# Designing a minibinder against a Hyphomicrobiales ACT domain-containing protein

The target is an ACT domain-containing protein from Hyphomicrobiales.

Target sequence: MTNLAQPFVLTLTCDDRAGIVAAVTSQLHVLDTNIVESNQYWDRATNCFFMRIAFTPSGETSADRIERGLAPVLGQFEMQGRLIDCRKVTS

Starting binder: SNDRDELRRIFRNIFKKLKKKYPDVSDEDIEKVLDFLEKDPDAFDVFFEILKKSGTLLAAFKELKKLASA

The predicted pose of the binder on its target:
């Protein structure tokens, strides 16, 4: 099926610590998503971590389901962020 | 309304961390940059693209301050 699944874009920030990328990407896989693009930046002077991930779902899902599935990881690392559902672009 | 307030709070936290490291970053400059970002519904993505090109949070903040002063 040539589904035109449009990406979700997740942007995150927190203080840097070991394991953030692994935890976030593992949870996205649990949620049946495919990562299309992943960029991470660590600002050494302030120890701020920034992450932007574009991903597509393997099936039908909602931004709310994805946010609920990510909530434990976001809480674990005290992350702030935003999920954008690019599928909401009207034709 | 609540979405803009939440985004503003997130950015304020980021720039307060920057101010702790760099004393020349003022609360006035932070509020100007926040006002500028609040105008853009894609503010987080705009910030991230500027950060990507700038390479550091300080450089990204300086670019945002320049844009906010235009």

All structures and binding outcomes here are computational estimates, and none has been measured.

## Step 1: Position 48

With glutamine in place of Phe48 in binder helix 3, the predicted interface is plausibly less stable. Phenylalanine lies against target Phe50, Met51 and Arg52, while glutamine keeps only Arg52, probably because a polar amide covers this strand poorly. The starting binder remains the reference, the best design so far, on which each change is made.

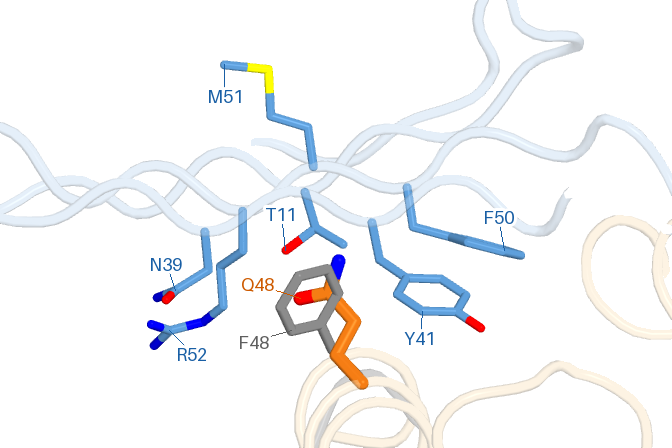
Glutamine (orange) in place of Phe48 (gray), with target residues in blue, including Phe50, Met51 and Arg52. Throughout, dashed lines are the polar contacts of just the one model drawn; the discussion ignores those that don't recur across predictions.

## Step 2: Position 57

Tyrosine in place of Leu57 in binder helix 4 is expected to weaken the complex greatly. Leucine touches target Asp43, Thr46 and Phe50 and makes a backbone hydrogen bond to Asp43. Tyrosine cannot be placed reliably, so crowding by its ring is only a guess.

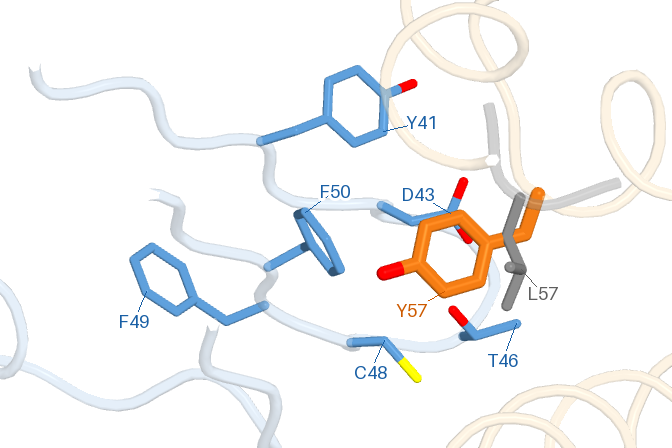
Tyrosine in place of Leu57, near target Asp43, Thr46 and Phe50.

## Step 3: Position 57

With serine in place of Leu57, the modelled binder appears to bind much less tightly. Serine keeps the backbone bond to target Asp43 and adds another hydrogen bond there, but loses target Thr46 and Phe50. The extra bond apparently cannot replace leucine's nonpolar packing.

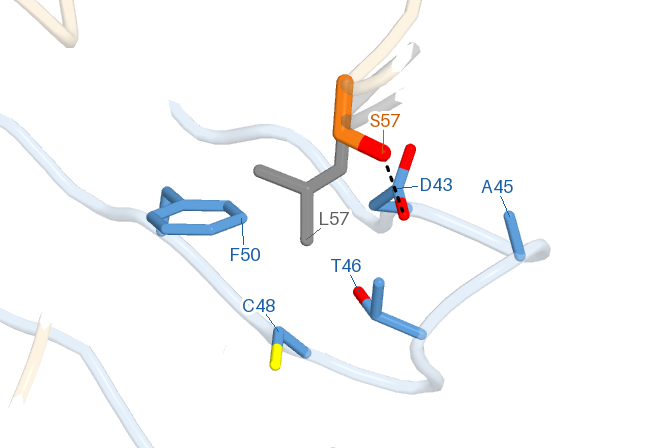
Serine in place of Leu57, near target Asp43, Thr46 and Phe50.

## Step 4: Position 14

Tyrosine in place of Ile14 in helix 1 is predicted to make a far poorer binder than the reference. Isoleucine rests on target Thr13 and Phe50. The site may be too tight for a phenol ring, but tyrosine's position is too uncertain to tell.

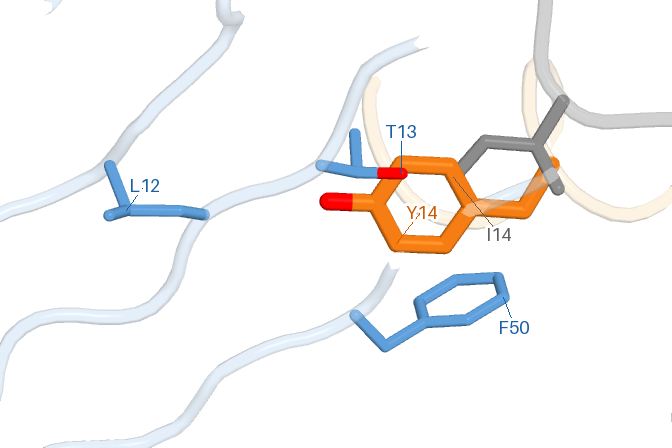
Tyrosine in place of Ile14, near target Leu12, Thr13 and Phe50.

## Step 5: Position 44

Computationally, the binder carrying tryptophan in place of Phe44 in helix 3 compares favorably with the reference. Phenylalanine touches target Thr11 and Arg82, whereas tryptophan spans Thr11, Leu12, Thr13 and Phe50. The broader indole probably covers the target's strands more fully. This design becomes the reference.

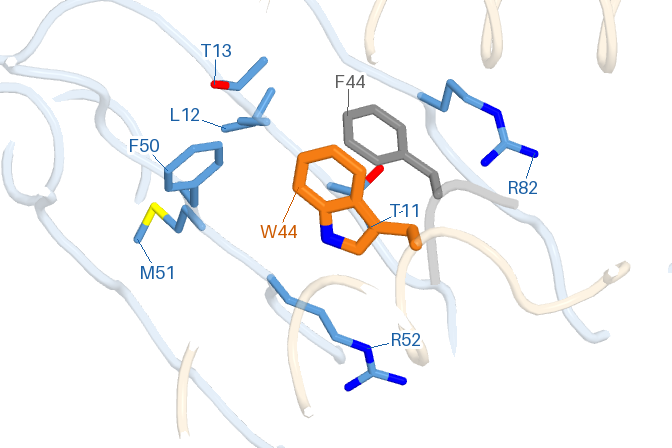
Tryptophan in place of Phe44, near target Thr11, Leu12, Thr13 and Phe50.

## Step 6: Position 21

The prediction for arginine in place of Lys21 in binder helix 1 is essentially unaltered binding. Arginine keeps the charge and the contact with target Ala45 and also reaches Thr46, while binder Trp44 loses target Thr13. These shifts may cancel, and lysine stays.

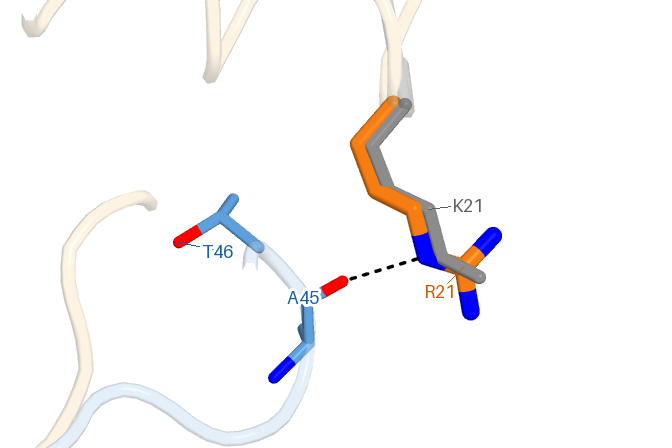
Arginine in place of Lys21, near target Ala45 and Thr46.

## Step 7: Position 47

With tyrosine in place of Phe47 in binder helix 3, the modelled interface is plausibly far less stable. Both rings meet target Phe50, so the contacts do not explain the drop. One possibility is that the added hydroxyl is buried without a partner.

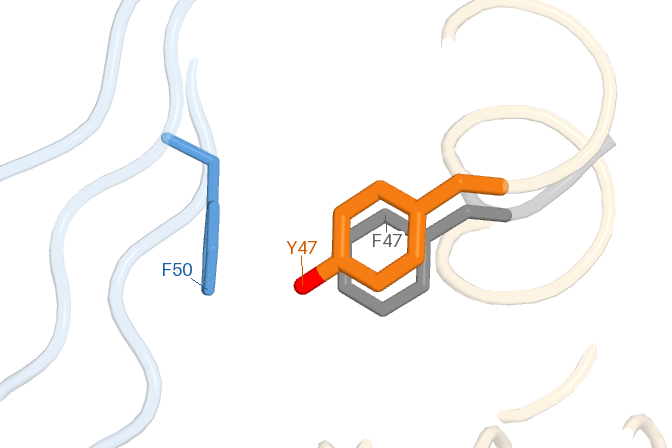
Tyrosine in place of Phe47, beside target Phe50.

## Step 8: Position 13

Tryptophan in place of Asn13 in binder helix 1 is expected to strengthen the complex. Asparagine's hydrogen bond to target Gln80 gives way to packing across target Thr13, Cys14 and Gln80. Binder Glu6 also gains target Arg82, while binder Trp44 leaves target Thr13. Broad ring contact seems worth more here than the polar bond. The new reference carries both Trp13 and Trp44.

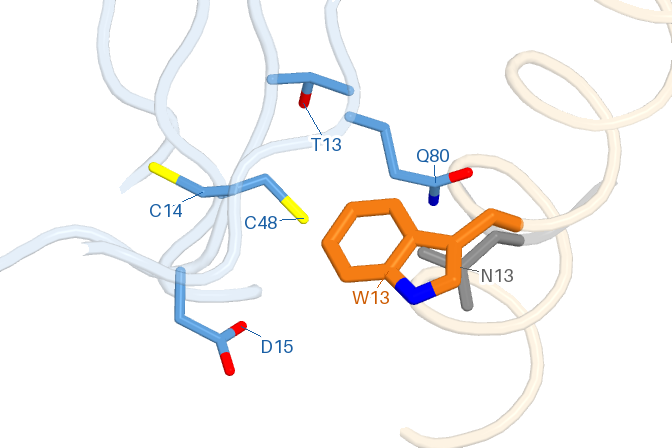
Tryptophan in place of Asn13, near target Thr13, Cys14 and Gln80.

## Step 9: Position 48

With methionine in place of Phe48, the modelled binder appears to bind about as tightly. In the current reference, phenylalanine covers target Asn39, Gln40, Tyr41, Phe50 and Arg52; methionine trades Tyr41 and Arg52 for Met51. Alongside the earlier glutamine result, this suggests hydrophobicity matters more than aromaticity here. The reference keeps Phe48.

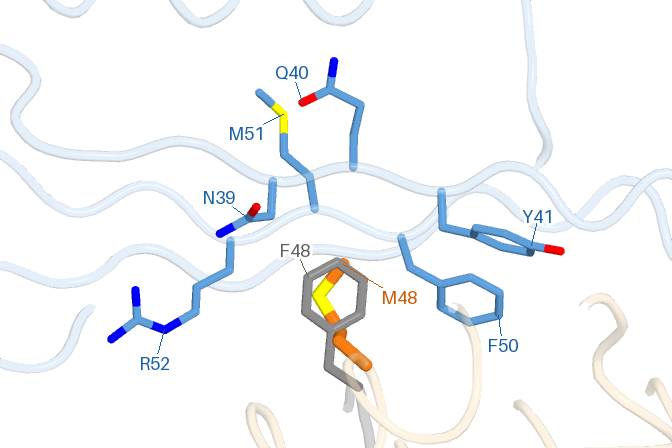
Methionine in place of Phe48, near target Asn39, Gln40, Phe50 and Met51.

## Step 10: Position 3

Tyrosine in place of Asp3, early in helix 1, is predicted to give a poorer binder. A salt bridge to target Arg82 becomes simple packing. Binder Glu6 takes over the bridge, but binder Leu7 loses target Arg82 and binder Phe48 loses target Arg52. An acid seems the better partner for Arg82 at this position.

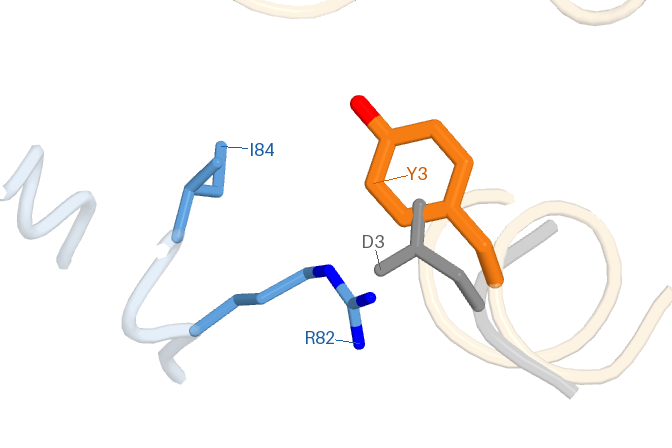
Tyrosine in place of Asp3, near target Arg82 and Ile84.

## Step 11: Position 14

Computationally, the binder carrying proline in place of Ile14 compares unfavorably with the reference. Proline keeps target Phe50 but loses Thr13, and new contacts from binder Trp13 and Lys17 apparently fail to compensate. Lacking a backbone amide hydrogen, proline may also disturb helix 1.

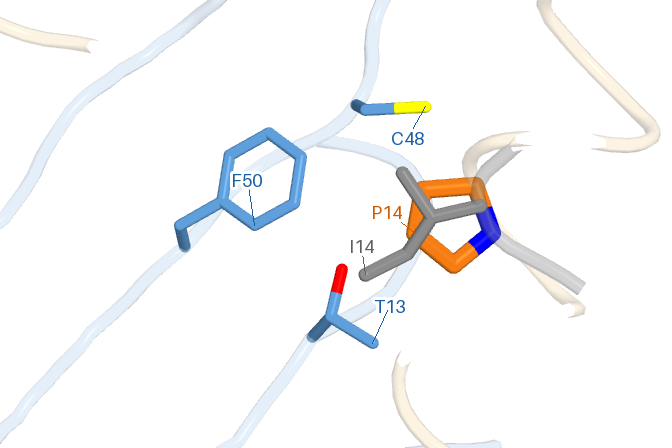
Proline in place of Ile14, near target Thr13, Cys48 and Phe50.

## Step 12: Position 13

The prediction for arginine in place of the binder's Trp13 is severely impaired binding. Arginine hydrogen-bonds to target Gln80, as asparagine does, but gives up Thr13 and Cys14. Among other shifts, binder Trp44 loses target Phe50 and Arg52. Again, a polar bond seems a poor substitute for the indole's surface.

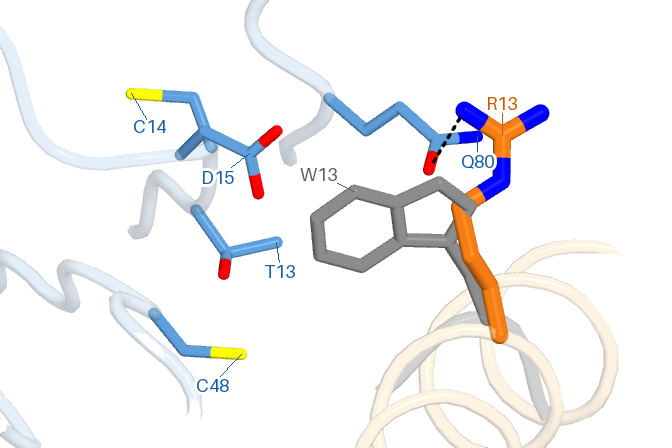
Arginine in place of Trp13, near target Thr13, Cys14 and Gln80.

## Step 13: Position 10

With serine in place of Ile10 in binder helix 1, the computed interface is plausibly much less stable. Isoleucine leans on target Gln80 and Arg82, while serine only grazes Gln80. Binder Asp3 loses its salt bridge, and binder Trp44 loses target Phe50 and Arg52, suggesting that isoleucine's bulk helps seat the surrounding interface.

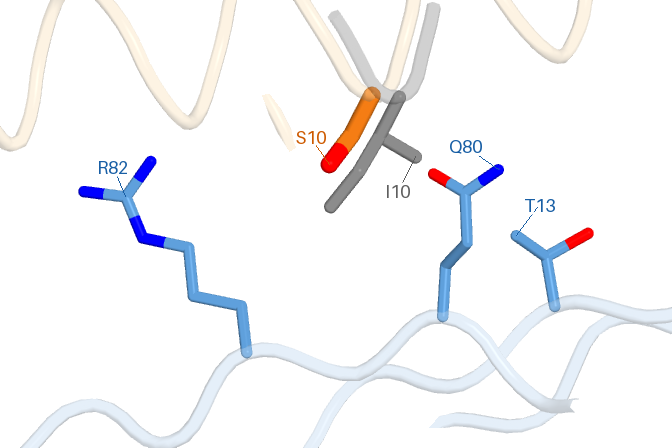
Serine in place of Ile10, near target Thr13, Gln80 and Arg82.

## Step 14: Position 21

Arginine in place of Lys21, now in the binder with both tryptophans, is expected to leave the complex about as stable. Either side chain touches target Ala45 and Thr46, and this loop seems to accept both long, basic residues equally. Lysine stays.

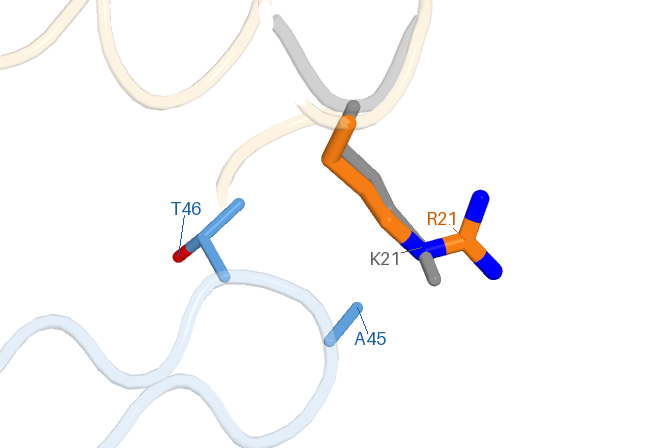
Arginine in place of Lys21, beside target Ala45 and Thr46.

## Step 15: Position 17

With leucine in place of Lys17 in helix 1, the modelled binder appears to bind less tightly. Lysine forms a salt bridge with target Asp15 and lies along Cys48. Leucine only brushes those residues and target Thr46, so it probably lacks both the charge and the reach for this site.

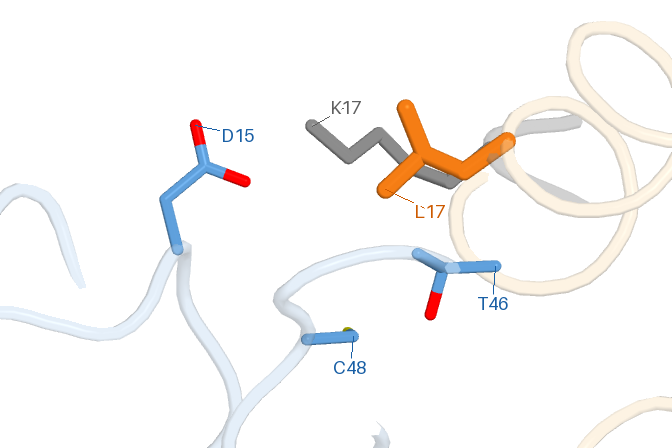
Leucine in place of Lys17, near target Asp15, Thr46 and Cys48.

## Step 16: Position 39

Asparagine in place of Lys39 in helix 2 gives a binder predicted to be on par with the reference. Neither residue makes lasting contact with the target, which likely explains the indifference. The change is not kept.

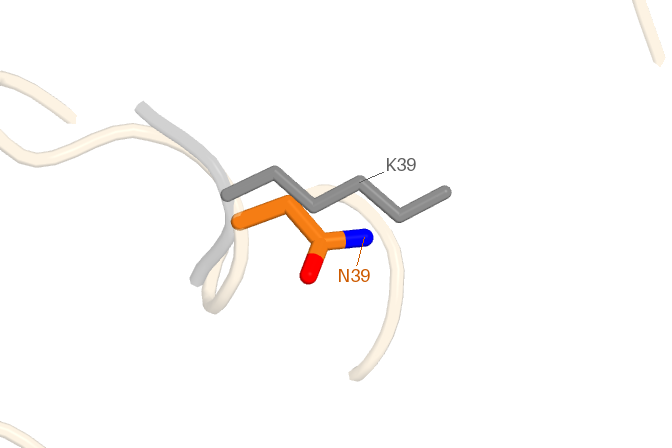
Asparagine in place of Lys39, with no target residue close enough to draw.

## Step 17: Position 47

Computationally, the binder carrying methionine in place of Phe47 compares very unfavorably with the reference. This position's contact with target Phe50 disappears, and binder Glu6 and Ile10 lose target Arg82. Since tyrosine also fares badly, the site seems to need a ring that is wholly nonpolar.

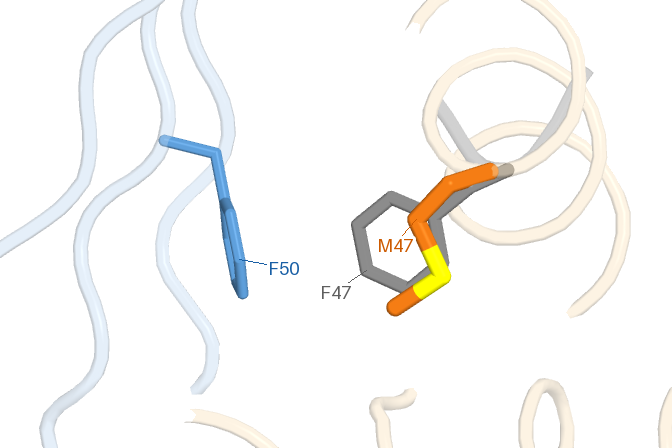
Methionine in place of Phe47, beside target Phe50.

## Step 18: Position 22

The prediction for phenylalanine in place of Tyr22, in the binder loop after helix 1, is roughly unaltered binding. A glancing contact with target Ala45 becomes firmer, but neither that nor the hydroxyl seems to matter much. Tyrosine stays.

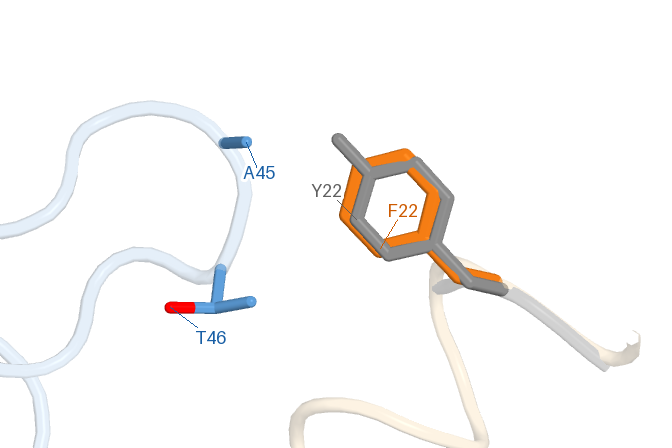
Phenylalanine in place of Tyr22, near target Ala45 and Thr46.

## What this target wants from a binder

The best design comes from step 8, with tryptophan in place of both Asn13 and Phe44. It is predicted to bind far better than the start, and its interface is modelled with confidence.

Final binder: SNDRDELRRIFRWIFKKLKKKYPDVSDEDIEKVLDFLEKDPDAWDVFFEILKKSGTLLAAFKELKKLASA

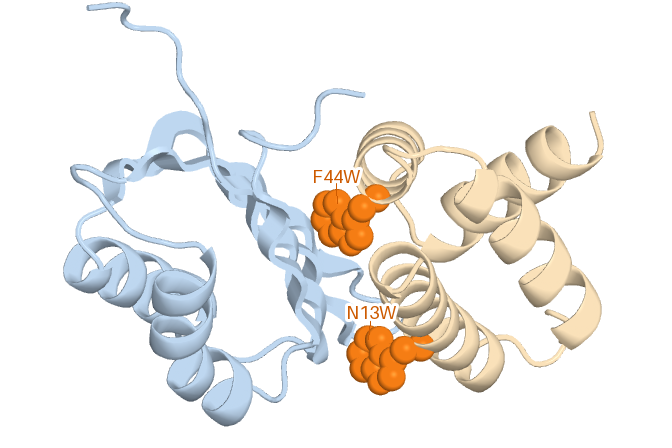
The final complex, with the target pale blue, the binder pale orange and the side chains that differ from the start as orange spheres.

The predictions favor broad hydrophobic coverage of the target's strands around Phe50 and Thr13, mainly from binder helices 1 and 3. On the binder, that means tryptophan at 13 and 44, isoleucine at 10 and 14, phenylalanine at 47, phenylalanine or methionine at 48, and leucine at 57 in helix 4. They also favor pairing binder Asp3 with target Arg82 and binder Lys17 with target Asp15. Binder Asp45 bridges to target Arg52, and binder Leu51 meets target Tyr41 and Phe50, though neither is tested by a change.

Binder positions 21, 22 and 39 tolerate the alternatives tried. The predictions argue against trading packing for polar side chains at 10, 13, 48 or 57, removing the charge at 3 or 17, and putting proline at 14 or methionine at 47. Extra bulk helps only in particular places: tyrosine at 14, 47 or 57 sharply reduces predicted binding.